Designing a minibinder against a META domain-containing protein from Flavobacteriaceae

Target sequence: MLFNATWELEYLSGPRIAFNGLFPDKKPQFSFNKETHKVEGNAGCNGYRADYTLDGNTISFGENGPTTMMYCGEGEQFFLNTMRKVNKYSIDADGKLNLMIGDVPMMRFKKVALEK

Starting binder sequence: SEAERFERLFKSFLIVLKKNGAKEKALEEVMNIYFKLMDSVDFEGFLKESKKVAEKYGLSEVFESFVESFFNN

Co-folded model of the target and the binder:
Amino acid sequence: MLFNATWELEYLSGPRIAFNGLFPDKKPQFSFNKETHKVEGNAGCNGYRADYTLDGNTISFGENGPTTMMYCGEGEQFFLNTMRKVNKYSIDADGKLNLMIGDVPMMRFKKVALEK
Amino acid sequence: SEAERFERLFKSFLIVLKKNGAKEKALEEVMNIYFKLMDSVDFEGFLKESKKVAEKYGLSEVFESFVESFFNN
Repeated sequence: MLFNATWELEYLSGPRIAFNGLFPDKKPQFSFNKETHKVEGNAGCNGYRADYTLDGNTISFGENGPTTMMYCGEGEQFFLNTMRKVNKYSIDADGKLNLMIGDVPMMRFKKVALEK
Repeated sequence: SEAERFERLFKSFLIVLKKNGAKEKALEEVMNIYFKLMDSVDFEGFLKESKKVAEKYGLSEVFESFVESFFNN
């Protein structure tokens, strides 16, 4: 259920500008690669790649891999910081992915069309 | 802001429900209510629907105690 999908961010918990103001151009998206144990996608305008670990509903993301040092606004930093903190996931009946700290959702993603 | 207080209400309720033995189905139903009402900041709608979820899962007393605590502090 995590795999064979691209996940697009639609909710990010934290200090507020409205969500659309955080990512005016491109919303963060990523996919899980089961074979490499990496997530890959984008965090706004920079690429995003991190190792992940998965055990049941427990999930952890490593530091963002080698990428440009381009500053892309505060939204990207909030996204990257939150990815490093989450420790649990759920997929609800609507097919939304929640990345959580404990039982509290910090980010919510919608499933977008599969690439290729 | 009102939206931040609404988010705090939602998150606090999830924590209280888990502490009182709520299973993942109950937590998921509350999350679904919040995300449907988030953009309109509909406190009343959230409380109304969350009360129904609490009743469904035998957590009515937990809900009533939570509402009293949150809105009196």

All structures described here were predicted, and every effect on binding was judged from those models rather than measured.

1. The first swap was E7Y, in helix 1 of the binder, where the glutamate hydrogen-bonded to the target's Y11 and S13. Following E7Y, the complex was predicted to show severely impaired binding, and the starting design stayed in place. The variant could not be positioned reliably on the target, so there were no new contacts to read. A carboxylate is a compact acceptor for tyrosine and serine hydroxyls, and a bulky ring probably could not reproduce that arrangement.

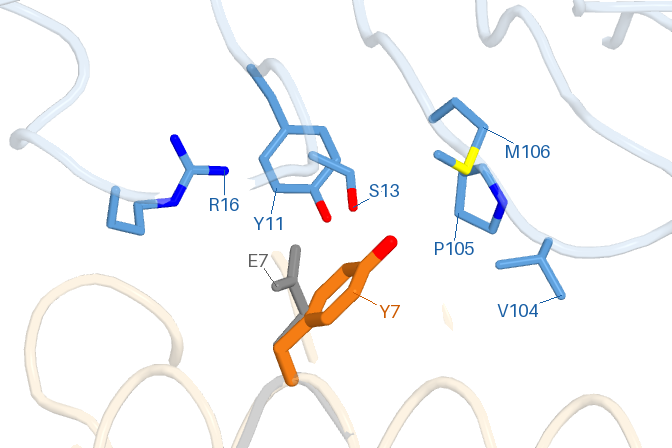
E7Y laid onto the earlier design's pose near target Y11 and S13, with the old side chain in gray, the new one in orange and the target's residues in blue. Each close-up shows one of several predicted models, with close polar atoms joined by dashes; the text goes by what most predictions agree on, which may be fewer bonds.

2. K18R changed a helix 1 lysine that lay against the target's D103 and formed a salt bridge with it, close to the like charge of target K88. The K18R variant was predicted to bind the target far better and became the best design so far. Arginine kept the same partners, including the awkward neighbor K88, so the contacts alone did not account for the gain. Its flat guanidinium group can meet a carboxylate with better hydrogen-bond geometry and spreads its charge more widely, which may have suited a spot between an acid and a base.

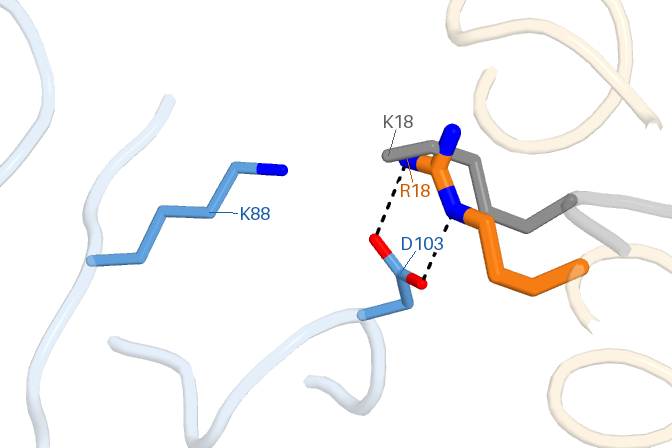
K18R beside target K88 and D103.

3. M38E, in helix 2, replaced a methionine that rested against the target's Y11. Put simply, M38E was expected to make this binder stick much less tightly, and it was dropped. The model offered no trustworthy binding mode. Methionine gives an aromatic ring a pliable, nonpolar surface to lean on, whereas glutamate would probably have had to give up water there with little in return.

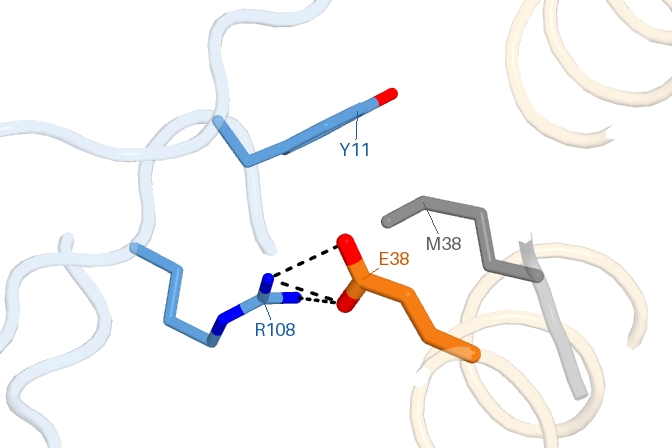
M38E with target Y11 and R108.

4. L14Q altered a helix 1 leucine that only grazed the target's D103, V104 and P105. For the L14Q variant, predicted binding deteriorated sharply, and the leucine was kept. No dependable complex emerged. So light a contact did little to explain so large a loss, but the leucine may have sheltered the nonpolar V104 and P105 patch or helped hold the binder's helices together, jobs for which a polar amide is poorly suited.

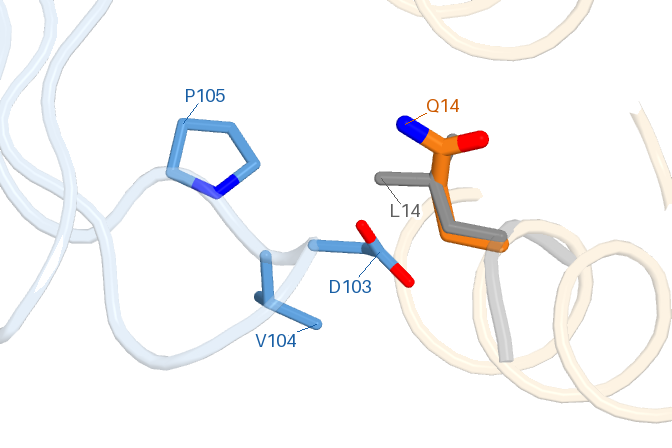
L14Q laid onto the earlier design's pose, with target D103, V104 and P105.

5. N32I changed a helix 2 asparagine that made only glancing contact with the target's D92. Predicted affinity for N32I was improved, and the swap joined K18R in the best design so far. The isoleucine sat against D92, and other binder residues settled in as well: L14 against target P105, and E28 against D92, with a hydrogen bond to the backbone of target A93. Isoleucine is more comfortable in a helix than asparagine and offers more nonpolar surface, so the gain may have come from a better seating of helix 2 along this edge of the site.

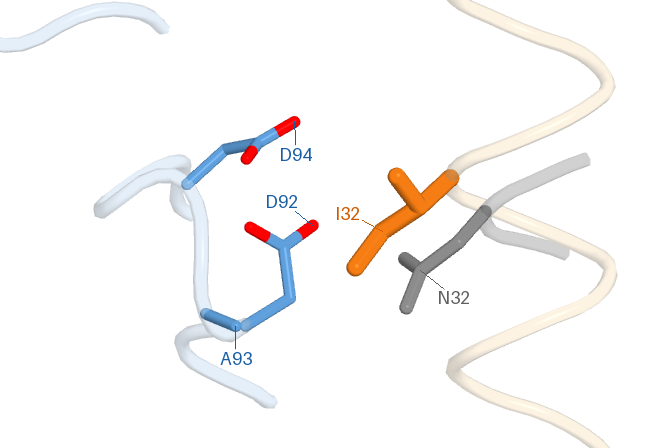
N32I next to target D92, A93 and D94.

6. F35I replaced the helix 2 phenylalanine that nestled among the target's Y11, P105 and R108. Following F35I, the modelled complex showed badly impaired binding, and the swap was not kept. The binder no longer had a well-defined place on the target. A phenyl ring presents a broad, flat surface to tyrosine, proline and arginine side chains. Isoleucine is also hydrophobic, but it is shorter and branched, and it probably could not span these partners.

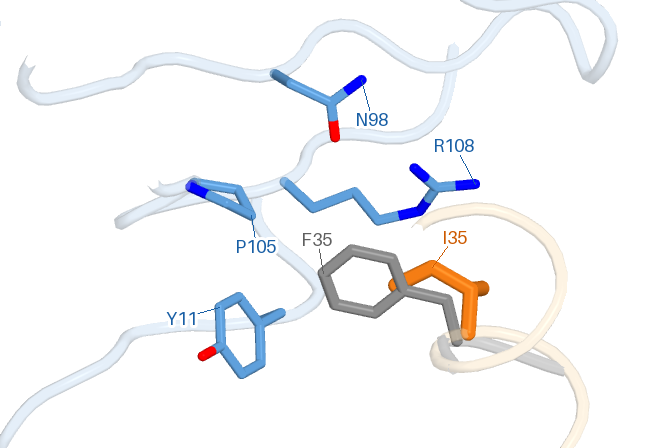
F35I laid onto the earlier design's pose, among target Y11, N98, P105 and R108.

7. K11L acted on the binder's K11, in helix 1, which hydrogen-bonded to the target's S13 and lay along V104. The K11L variant bound the target far worse in the prediction, so the lysine stayed. Its position in the complex was too uncertain to interpret. Lysine can serve both partners, with a hydrocarbon stem for the valine and an amino group for the serine. Leucine might have satisfied the valine, but it lacked the reach and the polar tip.

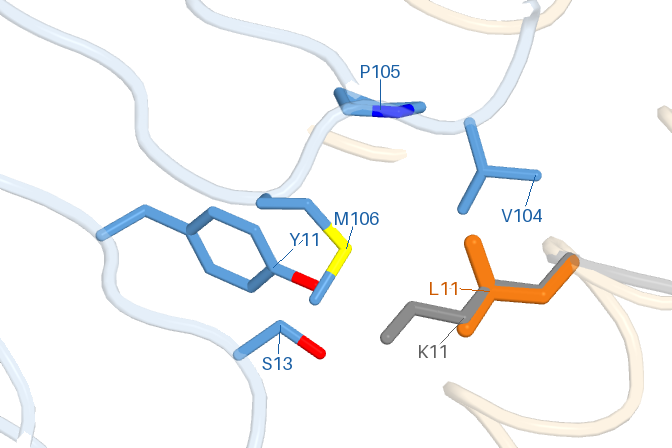
K11L laid onto the earlier design's pose, with target Y11, S13, V104 and P105.

8. R18Y exchanged the binder arginine that was salt-bridged to the target's D103 and close to K88. In short, R18Y was predicted to loosen the binder's hold greatly, and arginine was retained. The variant yielded no credible arrangement with the target. Tyrosine would have removed any repulsion from K88, but also the ion pair with D103. Since lysine and arginine both supported a modelled complex, positive charge facing D103 seemed worth more than relief from K88.

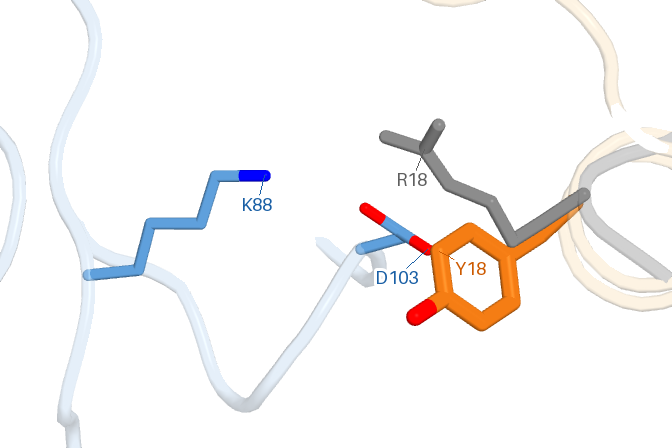
R18Y laid onto the earlier design's pose, beside target K88 and D103.

9. L14H changed the binder leucine that by now rested on the target's P105. For the L14H variant, computed binding fell steeply, and the best design so far was unchanged. As with glutamine, the model could not settle on a binding mode. An amide and an imidazole differ in shape but both bring polar atoms that need partners, which suggested that this position called for a nonpolar side chain.

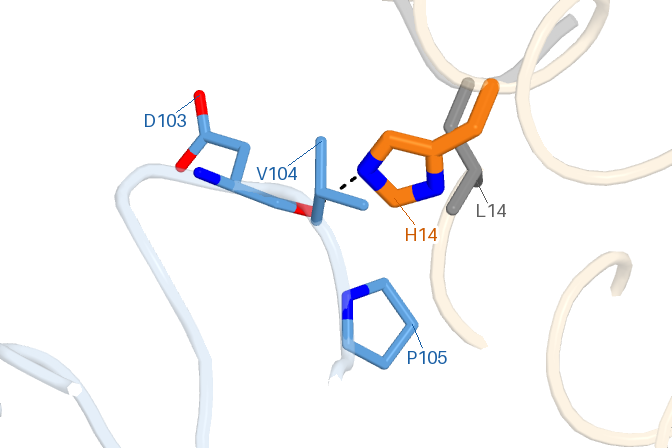
L14H with target D103, V104 and P105.

10. E24D shortened a helix 2 glutamate that formed a salt bridge with the target's K88 while sitting near the like charge of D103. The predicted affinity rose with E24D, and the swap was carried forward alongside K18R and N32I. The aspartate lost the salt bridge and remained near D103, and the binder's E7 also lost its hydrogen bond to target S13. These contacts did not explain the improvement. One possibility was an effect within the binder, since aspartate is often favorable near the beginning of a helix.

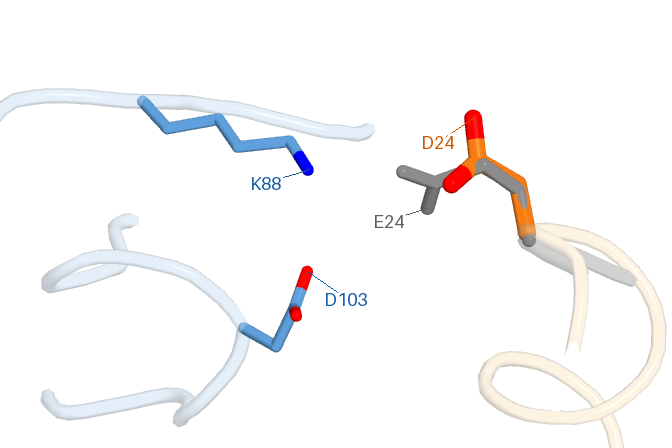
E24D near target K88 and D103.

11. D24T then replaced that aspartate, whose only notable relation to the target was its proximity to the like-charged D103. Following D24T, predicted binding was heavily impaired, and aspartate stayed. The threonine made no consistent contact with the target, and the binder's M31 came away from target N98. Removing an apparent repulsion had therefore not helped. Both acids fared better here than threonine, so a negative charge may have been useful in the general neighborhood of target K88 or the binder's own R18, although no direct contact of the aspartate showed this.

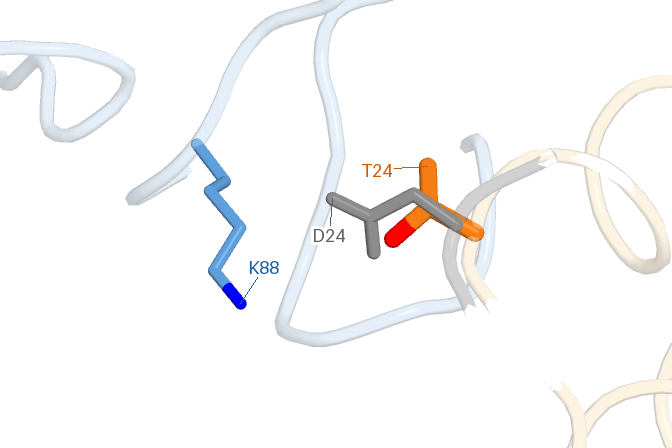
D24T with target K88.

12. F35E put an acid in place of the binder phenylalanine that lay among the target's Y11, P105 and R108. The F35E variant was expected to bind far worse and was discarded. No reliable complex was obtained. Glutamate could in principle have paired with R108, but it would have stripped the nonpolar cover from Y11 and P105. Together with the isoleucine result, this pointed to a need for the ring itself.

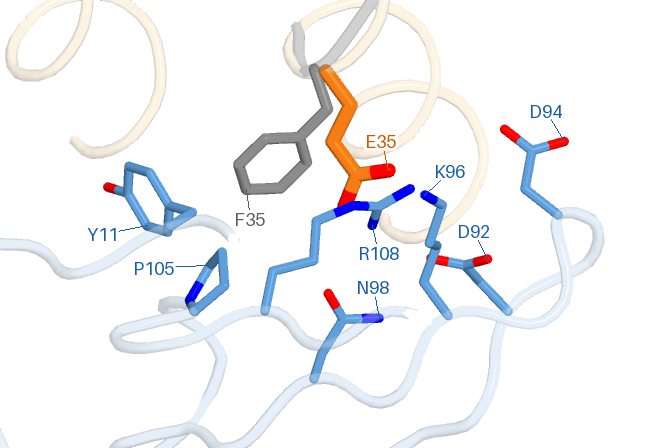
F35E laid onto the earlier design's pose, with target Y11, N98, P105 and R108 among the residues drawn.

13. F35Y added a hydroxyl to the same ring, again in contact with target Y11, P105 and R108. Put simply, F35Y made the modelled binder stick much less tightly, and phenylalanine was kept. The tyrosine preserved those contacts and added a hydrogen bond to target N98. Elsewhere, the binder's E7 regained its hydrogen bond to S13 and lay against it, Y34 reached target Y11, and D24 moved away from D103, while M31 lost touch with N98. On paper this looked mostly favorable, so the contacts did not explain the loss. The hydroxyl may have been costly to bury, or may have nudged the helix out of a close fit.

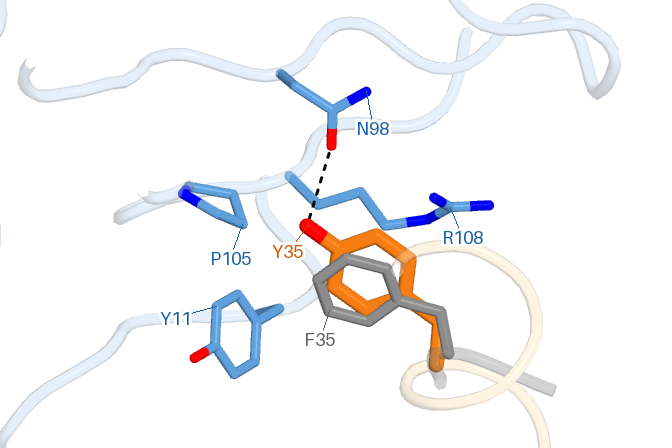
F35Y among target Y11, N98, P105 and R108.

14. I32R replaced the binder isoleucine that sat against the target's D92. For the I32R variant, predicted binding persisted essentially unchanged, and the best design so far kept its isoleucine. The arginine lay along D92 and A93 and formed a salt bridge with D94, while the binder's M31 again lost N98. Its long stem probably stood in for the isoleucine, and an exposed ion pair may have been worth little once water and side-chain flexibility were paid for. The loss of the M31 contact, seen here at no net cost, was also unlikely to be the whole story for D24T or F35Y.

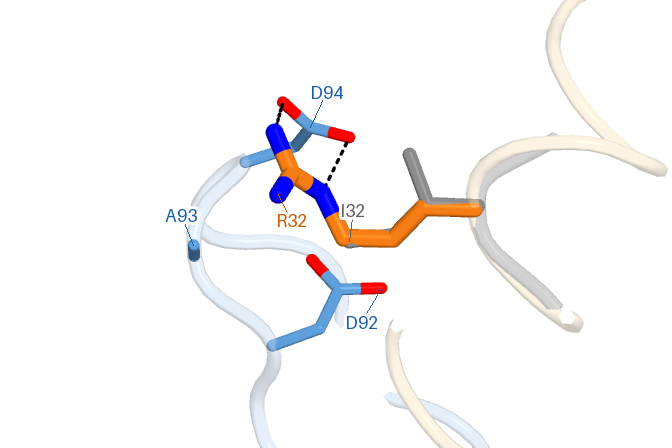
I32R next to target D92, A93 and D94.

15. E7D shortened the binder glutamate, which at this stage hydrogen-bonded to the target's Y11. Computed affinity for E7D was compromised, and the swap was left behind. The aspartate kept the bond to Y11, the binder's K11 gained one to the same tyrosine, and I32 came against target D94. Nothing in these contacts accounted for the decline. The shorter side chain may have required a small, unfavorable shift of the binder, and aspartate is also less suited than glutamate to the body of a helix.

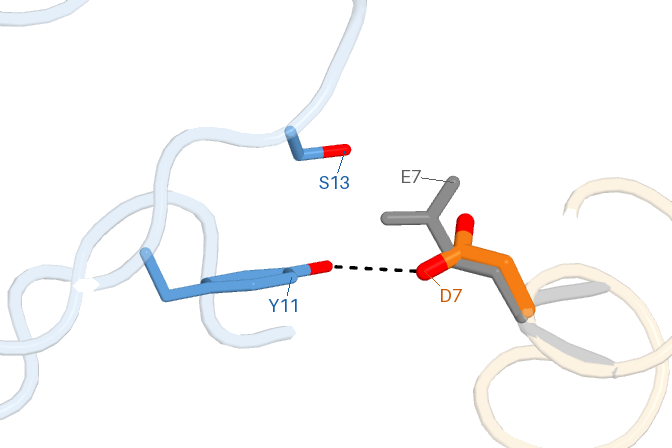
E7D with target Y11 and S13.

16. E7L placed a leucine at the same position, where the glutamate accepted a hydrogen bond from target Y11. Following E7L, the complex showed a large predicted loss of binding, so glutamate remained. The variant could not be placed with any certainty, and leucine has no means of making that bond. With tyrosine and leucine both far worse and aspartate less damaging, the carboxylate appeared to matter most here, and its reach next.

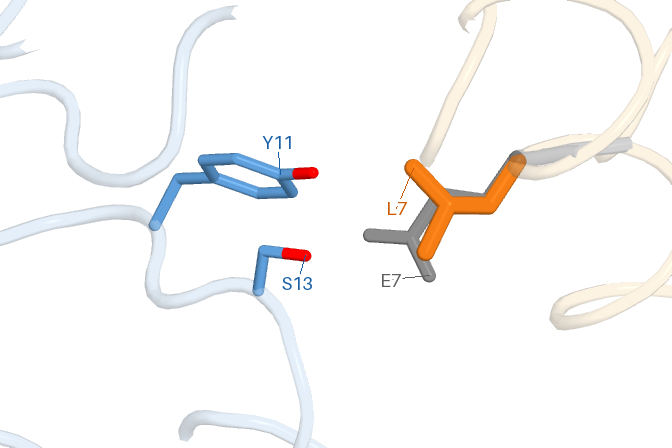
L7 of the E7L variant laid onto the earlier design's pose, near target Y11 and S13.

17. I32Y introduced an aromatic side chain where the binder's isoleucine met the target's D92. The I32Y variant bound the target worse in the model and was not adopted. The tyrosine lay against D94 and hydrogen-bonded to it, while the binder's E7 and M31 gained contact with target Y11 and M100, respectively. However, the contacts that had arrived with N32I disappeared: L14 left P105, and E28 lost both D92 and the backbone of A93. The rigid ring probably disturbed a seating that isoleucine and the flexible arginine both allowed.

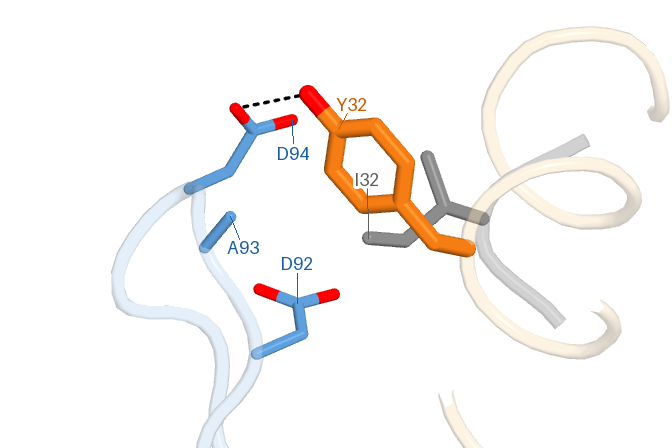
I32Y next to target D92, A93 and D94.

18. M38I changed the binder methionine that leaned on the target's Y11. In plain terms, M38I was predicted to leave the binder sticking about as before, and methionine was retained. The isoleucine also rested on Y11, while the binder's E7 recovered its hydrogen bond to S13 and L14 slipped off P105. Set beside M38E, this suggested that the position needed nonpolar surface but was fairly forgiving about shape.

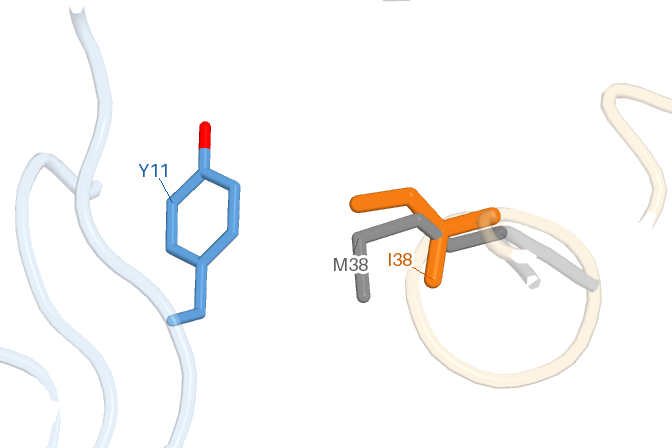
M38I with target Y11.

19. F35I was tried again, now in a design carrying E24D, with the phenylalanine still set among target Y11, P105 and R108. For this variant, predicted binding deteriorated drastically, and the swap was rejected. Once more there was no convincing model of the complex. The same result in both backgrounds strengthened the inference that a smaller, branched side chain could not fill the ring's place.

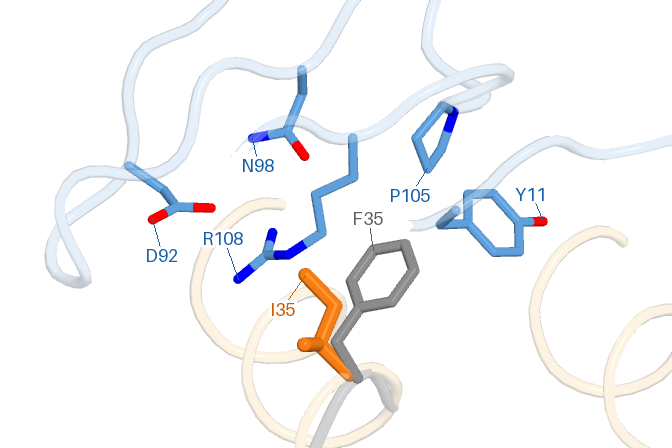
F35I laid onto the earlier design's pose, with target Y11, D92, N98, P105 and R108.

The best design overall was K18R+E24D+N32I. It was predicted to bind far better than the starting design, and its interface was modelled with confidence.

Final binder sequence: SEAERFERLFKSFLIVLRKNGAKDKALEEVMIIYFKLMDSVDFEGFLKESKKVAEKYGLSEVFESFVESFFNN

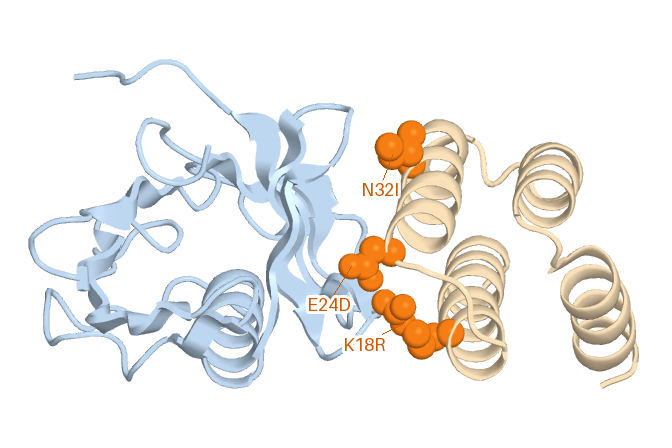
The whole final complex, with the target in pale blue, the binder in pale orange and the side chains that differ from the start as orange spheres.

The predictions favored a binder that covered the target's Y11, V104 and P105 with well-fitted nonpolar side chains. Binder position 35 needed phenylalanine, set among Y11, P105 and R108, and even tyrosine was a poor substitute. Position 14 favored leucine beside P105, and position 38 accepted methionine or isoleucine against Y11. Binder F10 and M31 on P105, I15 on V104, L27 on D103 and E28 at D92 and A93 completed the modelled interface, though none was varied.

Around that core, the models favored charged groups of the right length: glutamate at binder position 7 for the target's Y11, lysine at 11 for S13 and V104, and arginine at 18 for D103. Aspartate did best at 24, for reasons the contacts left unclear, and position 32 took isoleucine or arginine against target D92. The swaps to avoid were polar residues at 14, 35 or 38, loss of the charge at 7, 11, 18 or 24, and tyrosine at 32. An added hydrogen bond or salt bridge was not in itself a sign of better predicted binding.